Antibody variants against a DUF3489 domain-containing protein

The target was a bacterial DUF3489 domain-containing protein: MASEKIEVENVNHPGKTNRVDAAKYRAARAAMLKLLPKKAPGMTQHEMMVAMRDALPESLFPGTTTSWWMKTVQLDLEAKGLVVREATKPLRWRKK

The starting antibody Fv had these heavy and light chains, each numbered sequentially: VH: EVQLVQSGAEVKKPGESLKISCKGSGYTSTVLWIGWVRQMPGKGLEWMGIIFLDAGFKRYSPSFQGQVTISADKSITTAYLQWSSLKASDTAMYYCARRDFNPDLDYWGQGTLVTVSS VL: DIVMTQTPLSSPVTLGQPASISCRSSQSLLFDDGIHMLSWLQQRPGQPPRLLIYDASNRASGVPDRFSGSGAGTDFTLKISRVEAEDVGVYYCMQYFSALRTFGGGTKVEIK

Predicted complex (target, then binder):
């Protein structure tokens, strides 16, 4: 069965969109927004990946697919201004 | 300073219920993950599951899914581990441990000894 | 499940001498960001576990520099350069590459 698709943006490639599975995107987006702090400096990609693994169901995100979805959602939310990147070493992200 | 304080030792009979607690203190943030680890007498460590206190996300080890309930009350920075009907095989030391963003399980509670015997 | 195998089971050491503990995983613990998702825990007699090393080689806060971690992929080592009396206890490796964390069986370090 074909899954519903949703268009996502990428802050690194303005004006370009990609089509992804809508159910997986929505689940990962909801989790990311609940996990990210509003207070600077936020979380690294590694910290968010570990958190997302604990938060997302294995059945929807088998194996190591969580990292791809974490990055996909992060770049989309950053493009939409809901997530901000802090210039730390390593880089950190938080909710706006 | 960060501390995890667990509830006291319990002596129970098979079939009884039990809820033990792990209270965090010294936090300046509401972002808190608490994991639970079992250590049976003379044995190693076993992962039971974890909870994110703020949003209530939780994940059980398959071996413990359906055997225990992990829960939290974020208003008092407390995680719980609960049995509806204890078995003698539940006799063990139970630790809670904090996951900071990095690293995993950086602070541990003092442990709660649960003894289940007829 | 990722199986973690520790050797030796027991490591009696002369005070002041080095100790080396091995941990092998059933699959690679290397994450795609280059981090090896393995920790070492110390459990002294009658105490809760304590984090020593995370991400294979990073010492946790307050851990003496006589403790070091190394390794990659599936093979990891904890070294104690000079064993002290307070180092007696059981040492566990733990992987967090998977959401289902698993531990090695433990290695007892004791003074002979």
């Amino acid at each position: 069965m074909a899954s519903e698709k949703i268009e996502v943006e990428n802050v690194n490639h303005p004006g370009k969109t990609n089509r992804v599975d809508a159910a997986k995107y929505r689940a990962a987006r909801a989790a990311m927004l609940k996990l990210l702090p509003k207070k600077a400096p936020g979380m690294t990609q590694h910290e968010m990946m570990v958190a997302m693994r604990d938060a997302l169901p294995e059945s929807l995100f088998p194996g190591t697919t969580t990292s791809w979805w974490m990055k996909t959602v992060q770049l989309d939310l950053e493009a939409k201004g809901l997530v901000v990147r802090e210039a730390t070493k390593p880089l950190r992200w938080r909710k706006k | 300073e960060v501390q995890l304080v667990q509830s006291g030792a319990e002596v129970k009979k098979p079939g009884e219920s039990l809820k033990i607690s792990c209270k965090g203190s010294g936090y300046t943030s509401t972002v808190l993950w608490i994991g639970w680890v079992r250590q049976m007498p003379g044995k190693g460590l076993e992962w039971m599951g974890i909870i994110f206190l703020d949003a209530g996300f939780k994940r059980y080890s398959p071996s413990f899914q359906g055997q225990v309930t992990i829960s939290a009350d974020k208003s008092i920075t407390t995680a719980y581990l609960q049995w509806s009907s204890l078995k003698a095989s539940d006799t063990a030391m139970y630790y809670c441990a904090r996951r900071d963003f990095n690293p995993d399980l950086d602070y541990w509670g003092q442990g709660t000894l649960v003894t289940v015997s007829s | 499940d990722i199986v973690m195998t520790q050797t030796p089971l027991s490591s009696p050491v002369t005070l002041g001498q080095p100790a080396s503990i091995s941990c092998r995983s059933s699959q690679s613990l290397l994450f795609d960001d280059g981090i090896h998702m393995l920790s070492w825990l110390q459990q002294r007699p009658g105490q809760p576990p304590r984090l020593l090393i995370y991400d294979a080689s990073n010492r946790a806060s307050g851990v003496p520099d006589r403790f070091s971690g190394s390794g990659a992929g599936t093979d990891f080592t904890l070294k104690i350069s000079r064993v002290e009396a307070e180092d007696v206890g059981v040492y566990y490796c733990m992987q967090y590459f998977s959401a289902l964390r698993t531990f090695g069986g433990g290695t007892k370090v004791e003074i002979k």

All structures and binding outcomes here were computed predictions, not measurements.

The first mutant changed R to E at heavy position 99, in CDR-H3, where the arginine touched target V50 and formed a salt bridge with target D54. The modeled complex suggested looser binding than in the starting design, which remained the parent. E99 had no steady contact, probably because an acid now faced an acid.

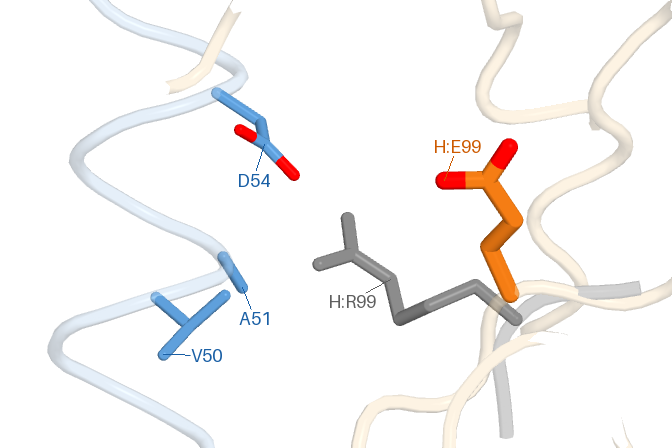
Heavy R to E at position 99 with target V50, A51 and D54, showing the old side chain in gray, the new in orange and the target in blue. Dashes in these pictures mark polar contacts in a single prediction; the text goes by what most predictions agree on, which may be fewer bonds.

Next came V to K at heavy position 31, in CDR-H1, where valine had no steady contact. This was predicted to enhance affinity, and the mutant became the parent. K31 hydrogen-bonded to the backbone of target K34 and lay against L36 and P37, suggesting that a longer, polar side chain could use surface that valine missed.

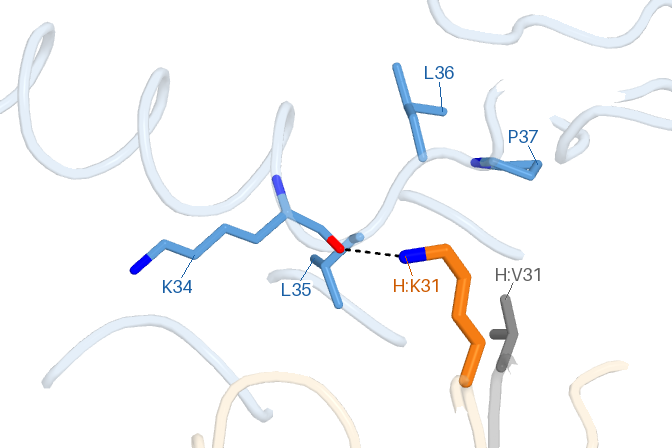
Heavy V to K at position 31, with target K34, L36 and P37.

Changing M to H at light position 37, in CDR-L1, replaced a side chain that rested on target H46. It yielded a looser predicted binder and was dropped. The histidine only grazed target H46, V50 and R53, so flexible methionine probably fitted this space better.

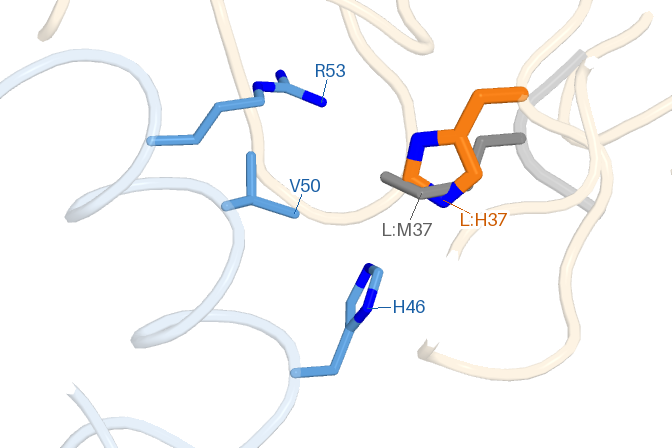
Light M to H at position 37, with target H46, V50 and R53.

A change of K to L at heavy position 31 replaced the lysine contacting target K34, L36 and P37. According to the prediction, this mutant bound worse than the parent, so lysine stayed. Leucine only brushed target P37, and its inability to make the side-chain hydrogen bond may explain the loss.

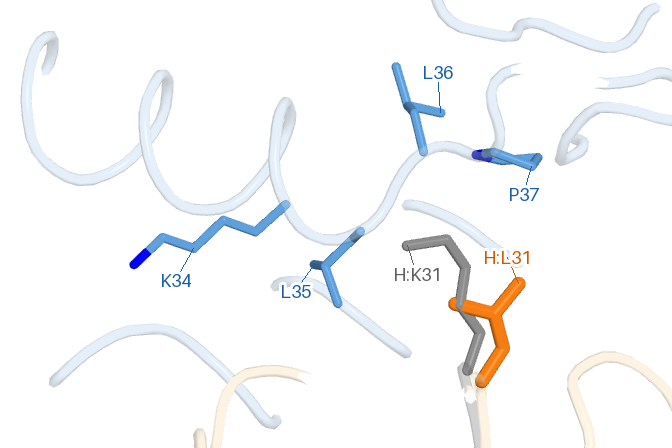
Heavy K to L at position 31, with target K34, L36 and P37.

In CDR-H3, F to L at heavy position 101 replaced a ring lying against target M43, E47 and A51. The model suggested tighter binding, and this mutant became the parent. Leucine kept the M43 and E47 contacts and added none. A smaller side chain may have fitted more easily, but the contacts did not explain the gain.

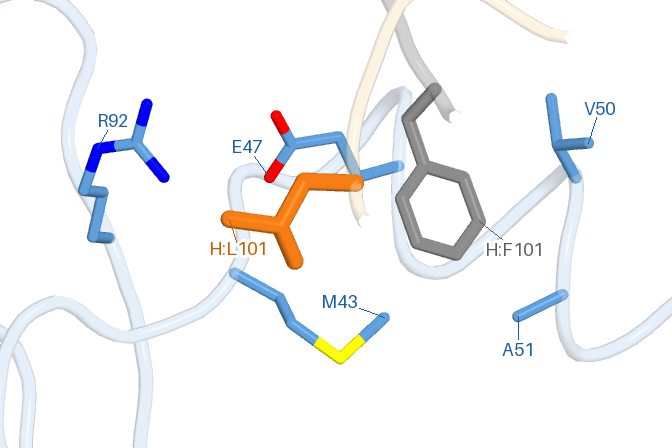
Heavy F to L at position 101, with target M43, E47 and A51.

The next mutant combined K to N at heavy position 31 with F to R at light position 97, in CDR-L3. The lysine contacted target K34, L36 and P37 but sat near target K95, while the phenylalanine hydrogen-bonded through its backbone to target R53. The pair was computed to enhance affinity, and both changes entered the parent. Heavy N31 touched target M43, light R97 kept the backbone bond, and heavy R59 gained a bond to the backbone of target D54. Relief of repulsion from K95 may have helped, though neither change was tested alone.

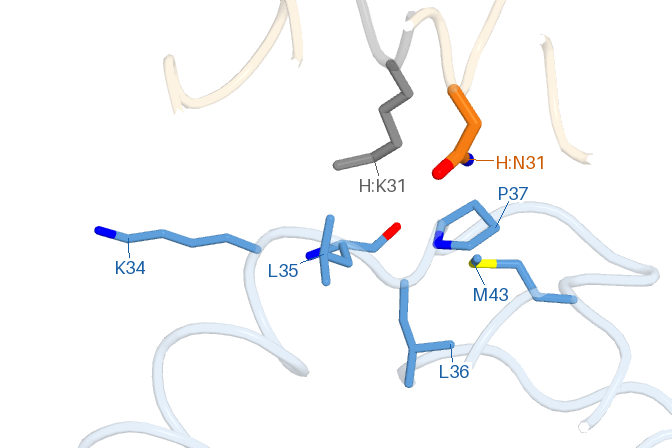
Heavy K to N at position 31, with target K34, P37 and M43.

In CDR-H2, D to Q at heavy position 54 altered a residue that only skimmed target K34. It yielded a predicted binder equivalent to the parent and was not kept. Glutamine made no steady contact, consistent with a peripheral position.

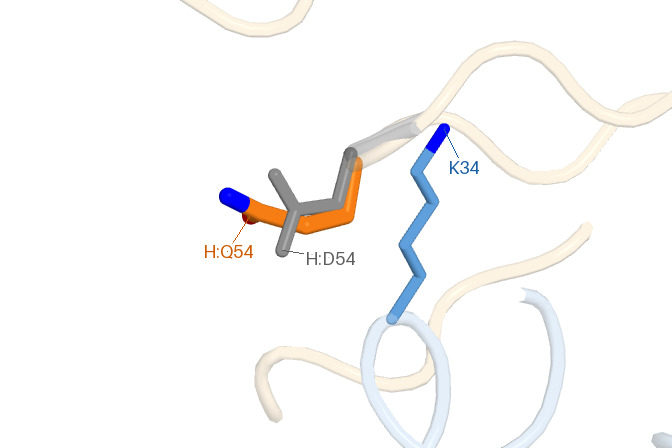
Heavy D to Q at position 54, with target K34.

Two light changes followed, M to W at position 37 and Y to H at position 96, in CDR-L3. The methionine touched target H46, and the tyrosine's backbone bonded to target R53. The mutant was predicted to bind worse, and the parent stood. Light H96 kept the backbone bond, while W37 hydrogen-bonded to target H46 and reached M49, V50 and R53. However, light F31 lost target H46 and V50, so the bulky tryptophan may have gained its contacts by displacing a neighbor.

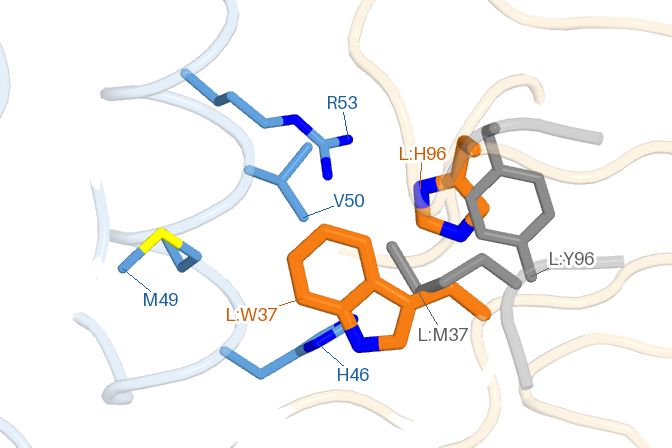
Light M to W at position 37 and Y to H at position 96, with target H46, M49, V50 and R53.

Changing R to N at light position 97 revisited a residue whose backbone bonded to target R53. The modeled complex suggested essentially unchanged binding, and arginine stayed. Asparagine made only glancing contact with R53, which implied that arginine itself was not essential here.

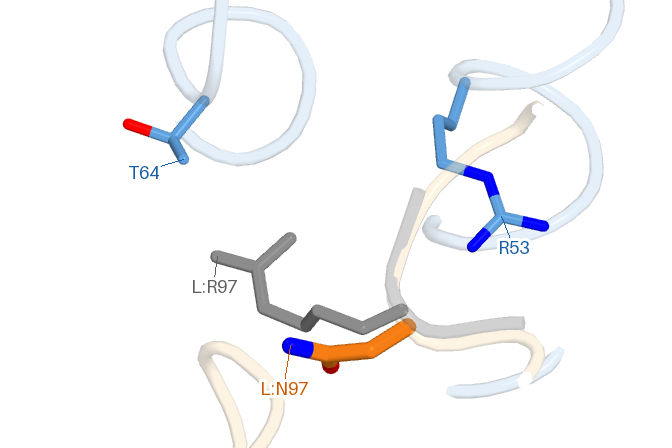
Light R to N at position 97, with target R53 and T64.

In CDR-L1, D to K at light position 33 reversed the charge of a residue that hydrogen-bonded to target H46 and touched M49. The change was predicted to reduce affinity and was discarded. Lysine found no steady partner, and neighboring light F31 and D32 also lost contacts. The short acid had probably helped hold this loop against H46.

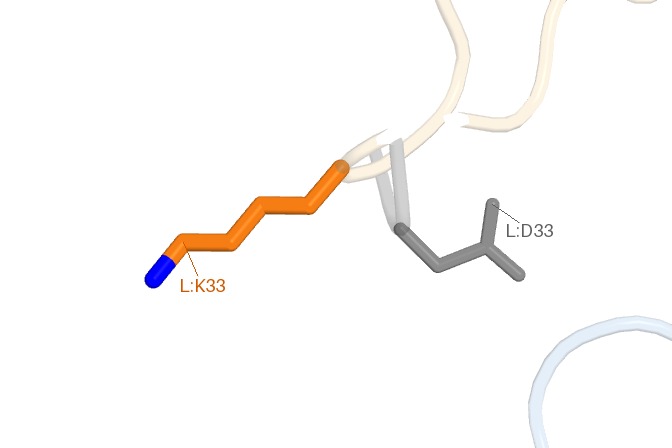
Light D to K at position 33, with the old binder laid onto the new pose and no target residue close enough to draw.

A change of N to D at heavy position 102, in CDR-H3, altered a residue resting against target E47. It yielded a modeled binder on a par with the parent and was not adopted. Aspartate kept the contact, and the site apparently tolerated the added negative charge.

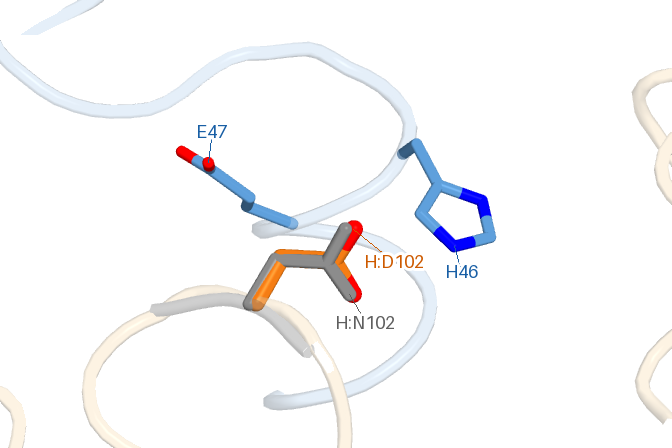
Heavy N to D at position 102, with target H46 and E47.

Another mutant paired R to T at heavy position 59, in CDR-H2, with R to S at light position 97. Heavy R59 bonded to the backbone of target R53, D54 and L56 and formed a salt bridge with E58, while light R97 had its backbone bond to R53. The prediction had this mutant binding worse, so it was set aside. Serine kept the backbone bond, but threonine merely rested on target D54. Losing the heavy arginine's polar network may have contributed, although that change was not isolated.

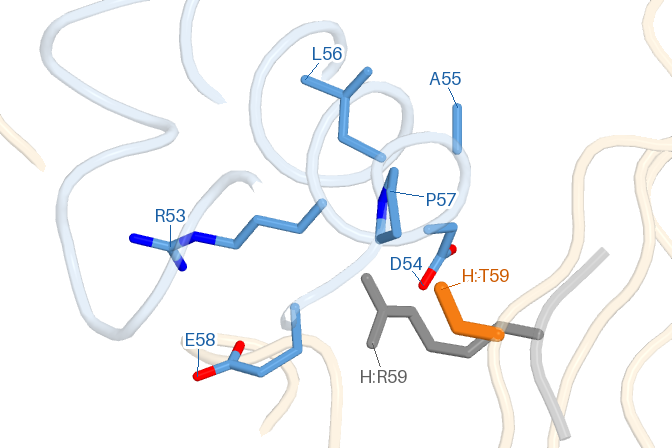
Heavy R to T at position 59, with target R53, D54, L56 and E58.

Next, F to Y at heavy position 57, in CDR-H2, accompanied S to W at light position 98, in CDR-L3. The phenylalanine lay across target A31, K34, L35 and A55, and the serine scarcely reached target R53. The model suggested no real change in binding, and the parent stayed. Tyrosine kept those contacts except L35, while tryptophan only brushed target R53 and T64. Either ring seemed able to cover this largely nonpolar patch from position 57.

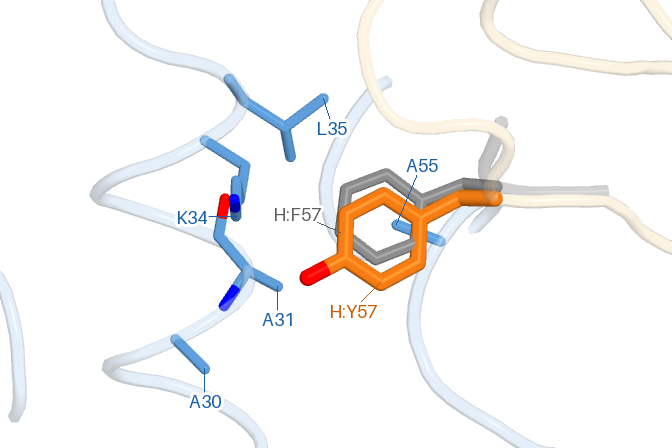
Heavy F to Y at position 57, with target A31, K34, L35 and A55.

Also in CDR-H2, F to D at heavy position 52 replaced a ring touching target L35. This was computed to reduce affinity and was not retained. Aspartate made no steady contact, and heavy W33 lost target L35 and A51. A charge probably suited this hydrophobic cluster poorly.

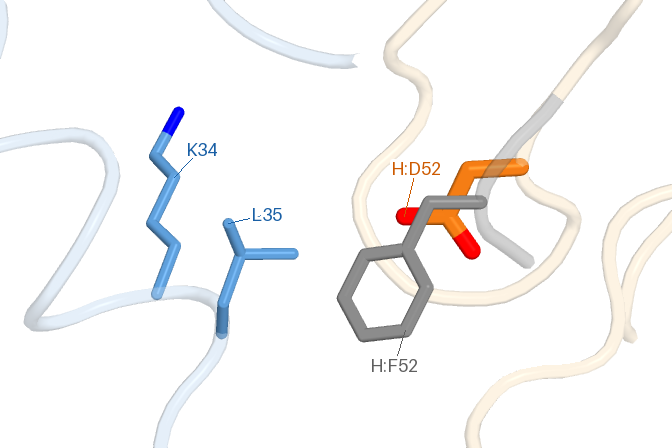
Heavy F to D at position 52, with target K34 and L35.

Changing Y to Q at light position 96 altered a residue bonded through its backbone to target R53. It yielded a predicted binder comparable to the parent, and tyrosine stayed. The bond survived, as might be expected of a contact that did not use the side chain.

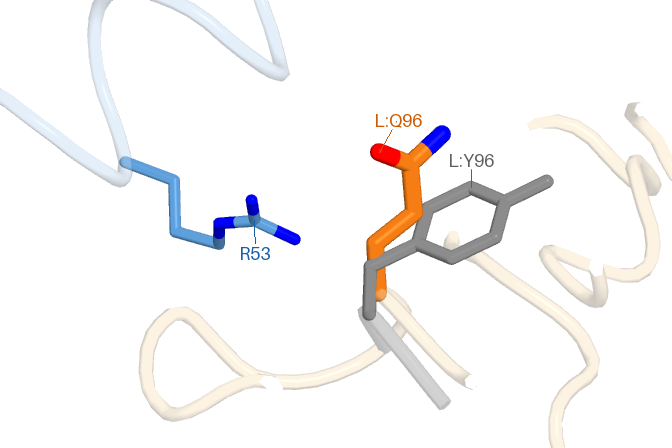
Light Y to Q at position 96, with target R53.

The next mutant carried M to L at light position 37 and R to Y at light position 97, whose old residues contacted target H46 and R53, respectively. According to the prediction, it bound worse than the parent, and it was dropped. Both contacts persisted, but light F31 lost target V50 and gained Q45, and light D32 gained a salt bridge with target K71. CDR-L1 may have shifted, though the contacts gave no clear reason for the loss.

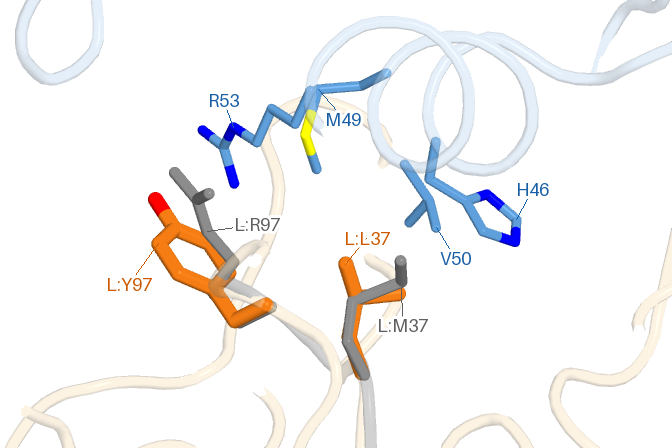
Light M to L at position 37 and R to Y at position 97, with target H46, M49, V50 and R53 and the old binder laid onto the new pose.

On the heavy chain, W to V at position 33, in CDR-H1, came with R to I at position 59. The tryptophan covered target L35, A51, D54 and A55, and the arginine engaged target R53, D54, L56 and E58. The modeled complex suggested about the same binding, and the parent was kept. Valine had no steady contact, and isoleucine touched only target D54. Heavy I50 and F52 gained contact with D54, and F52 with target A51, so repacking by neighbors may have offset the losses.

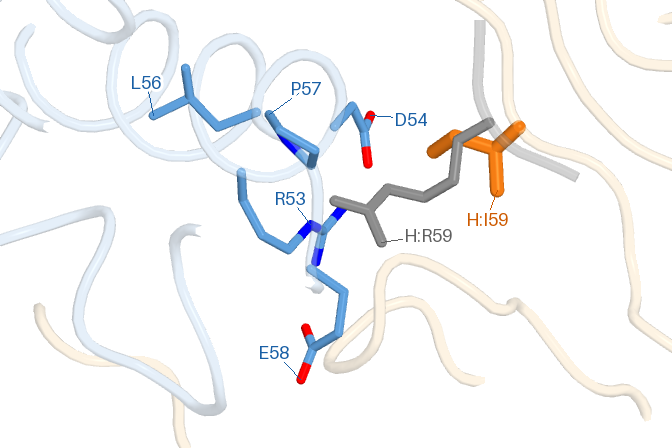
Heavy R to I at position 59, with target R53, D54, L56 and E58.

On the light chain, D to E at position 33 came with R to Y at position 101, in CDR-L3. The aspartate bonded to target H46 and touched M49, while the arginine, close to target R53, formed a salt bridge with target D54. The pair was predicted to reduce affinity greatly and was rejected. Glutamate had no steady contact, tyrosine only grazed R53, and light D32 lost its bond to target S67. Losing two polar anchors together probably caused the drop, though their shares could not be separated.

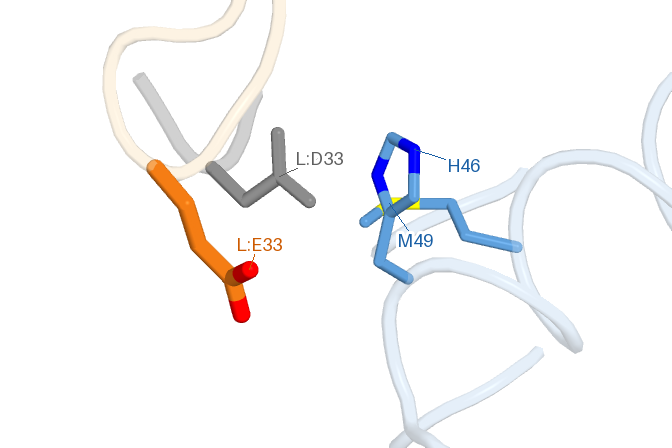
Light D to E at position 33, with target H46 and M49.

The best design was the standing parent, predicted to bind far better than the start, with a confidently modeled interface. It differed from the start by V to N at heavy position 31, F to L at heavy position 101 and F to R at light position 97.

Its sequence was: VH: EVQLVQSGAEVKKPGESLKISCKGSGYTSTNLWIGWVRQMPGKGLEWMGIIFLDAGFKRYSPSFQGQVTISADKSITTAYLQWSSLKASDTAMYYCARRDLNPDLDYWGQGTLVTVSS VL: DIVMTQTPLSSPVTLGQPASISCRSSQSLLFDDGIHMLSWLQQRPGQPPRLLIYDASNRASGVPDRFSGSGAGTDFTLKISRVEAEDVGVYYCMQYRSALRTFGGGTKVEIK

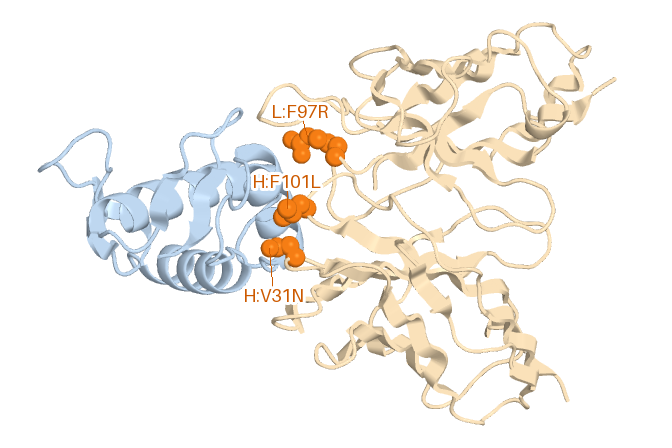
The whole final complex, with the target in pale blue, the binder in pale orange and the side chains that differ from the start as orange spheres.

Overall, the predictions favored positive charge facing target D54, supplied by heavy R99 and light R101. Near target H46, they favored short, acidic aspartate at light position 33 and flexible methionine at light position 37. The nonpolar patch around target L35 suited aromatic rings at heavy positions 52 and 57. Leucine was preferred to phenylalanine at heavy position 101, against target M43 and E47, and the better designs had a polar residue at heavy position 31.

Heavy W33 and R59 made broad contacts but could be replaced together at little predicted cost. Light positions 96 and 97 engaged target R53 through the backbone and tolerated the single changes tried, as did heavy positions 54 and 102. The predictions argued against an acid at heavy position 52 or 99, lysine at light position 33, a ring at light position 37 and, most strongly, giving up light D33 and R101 together.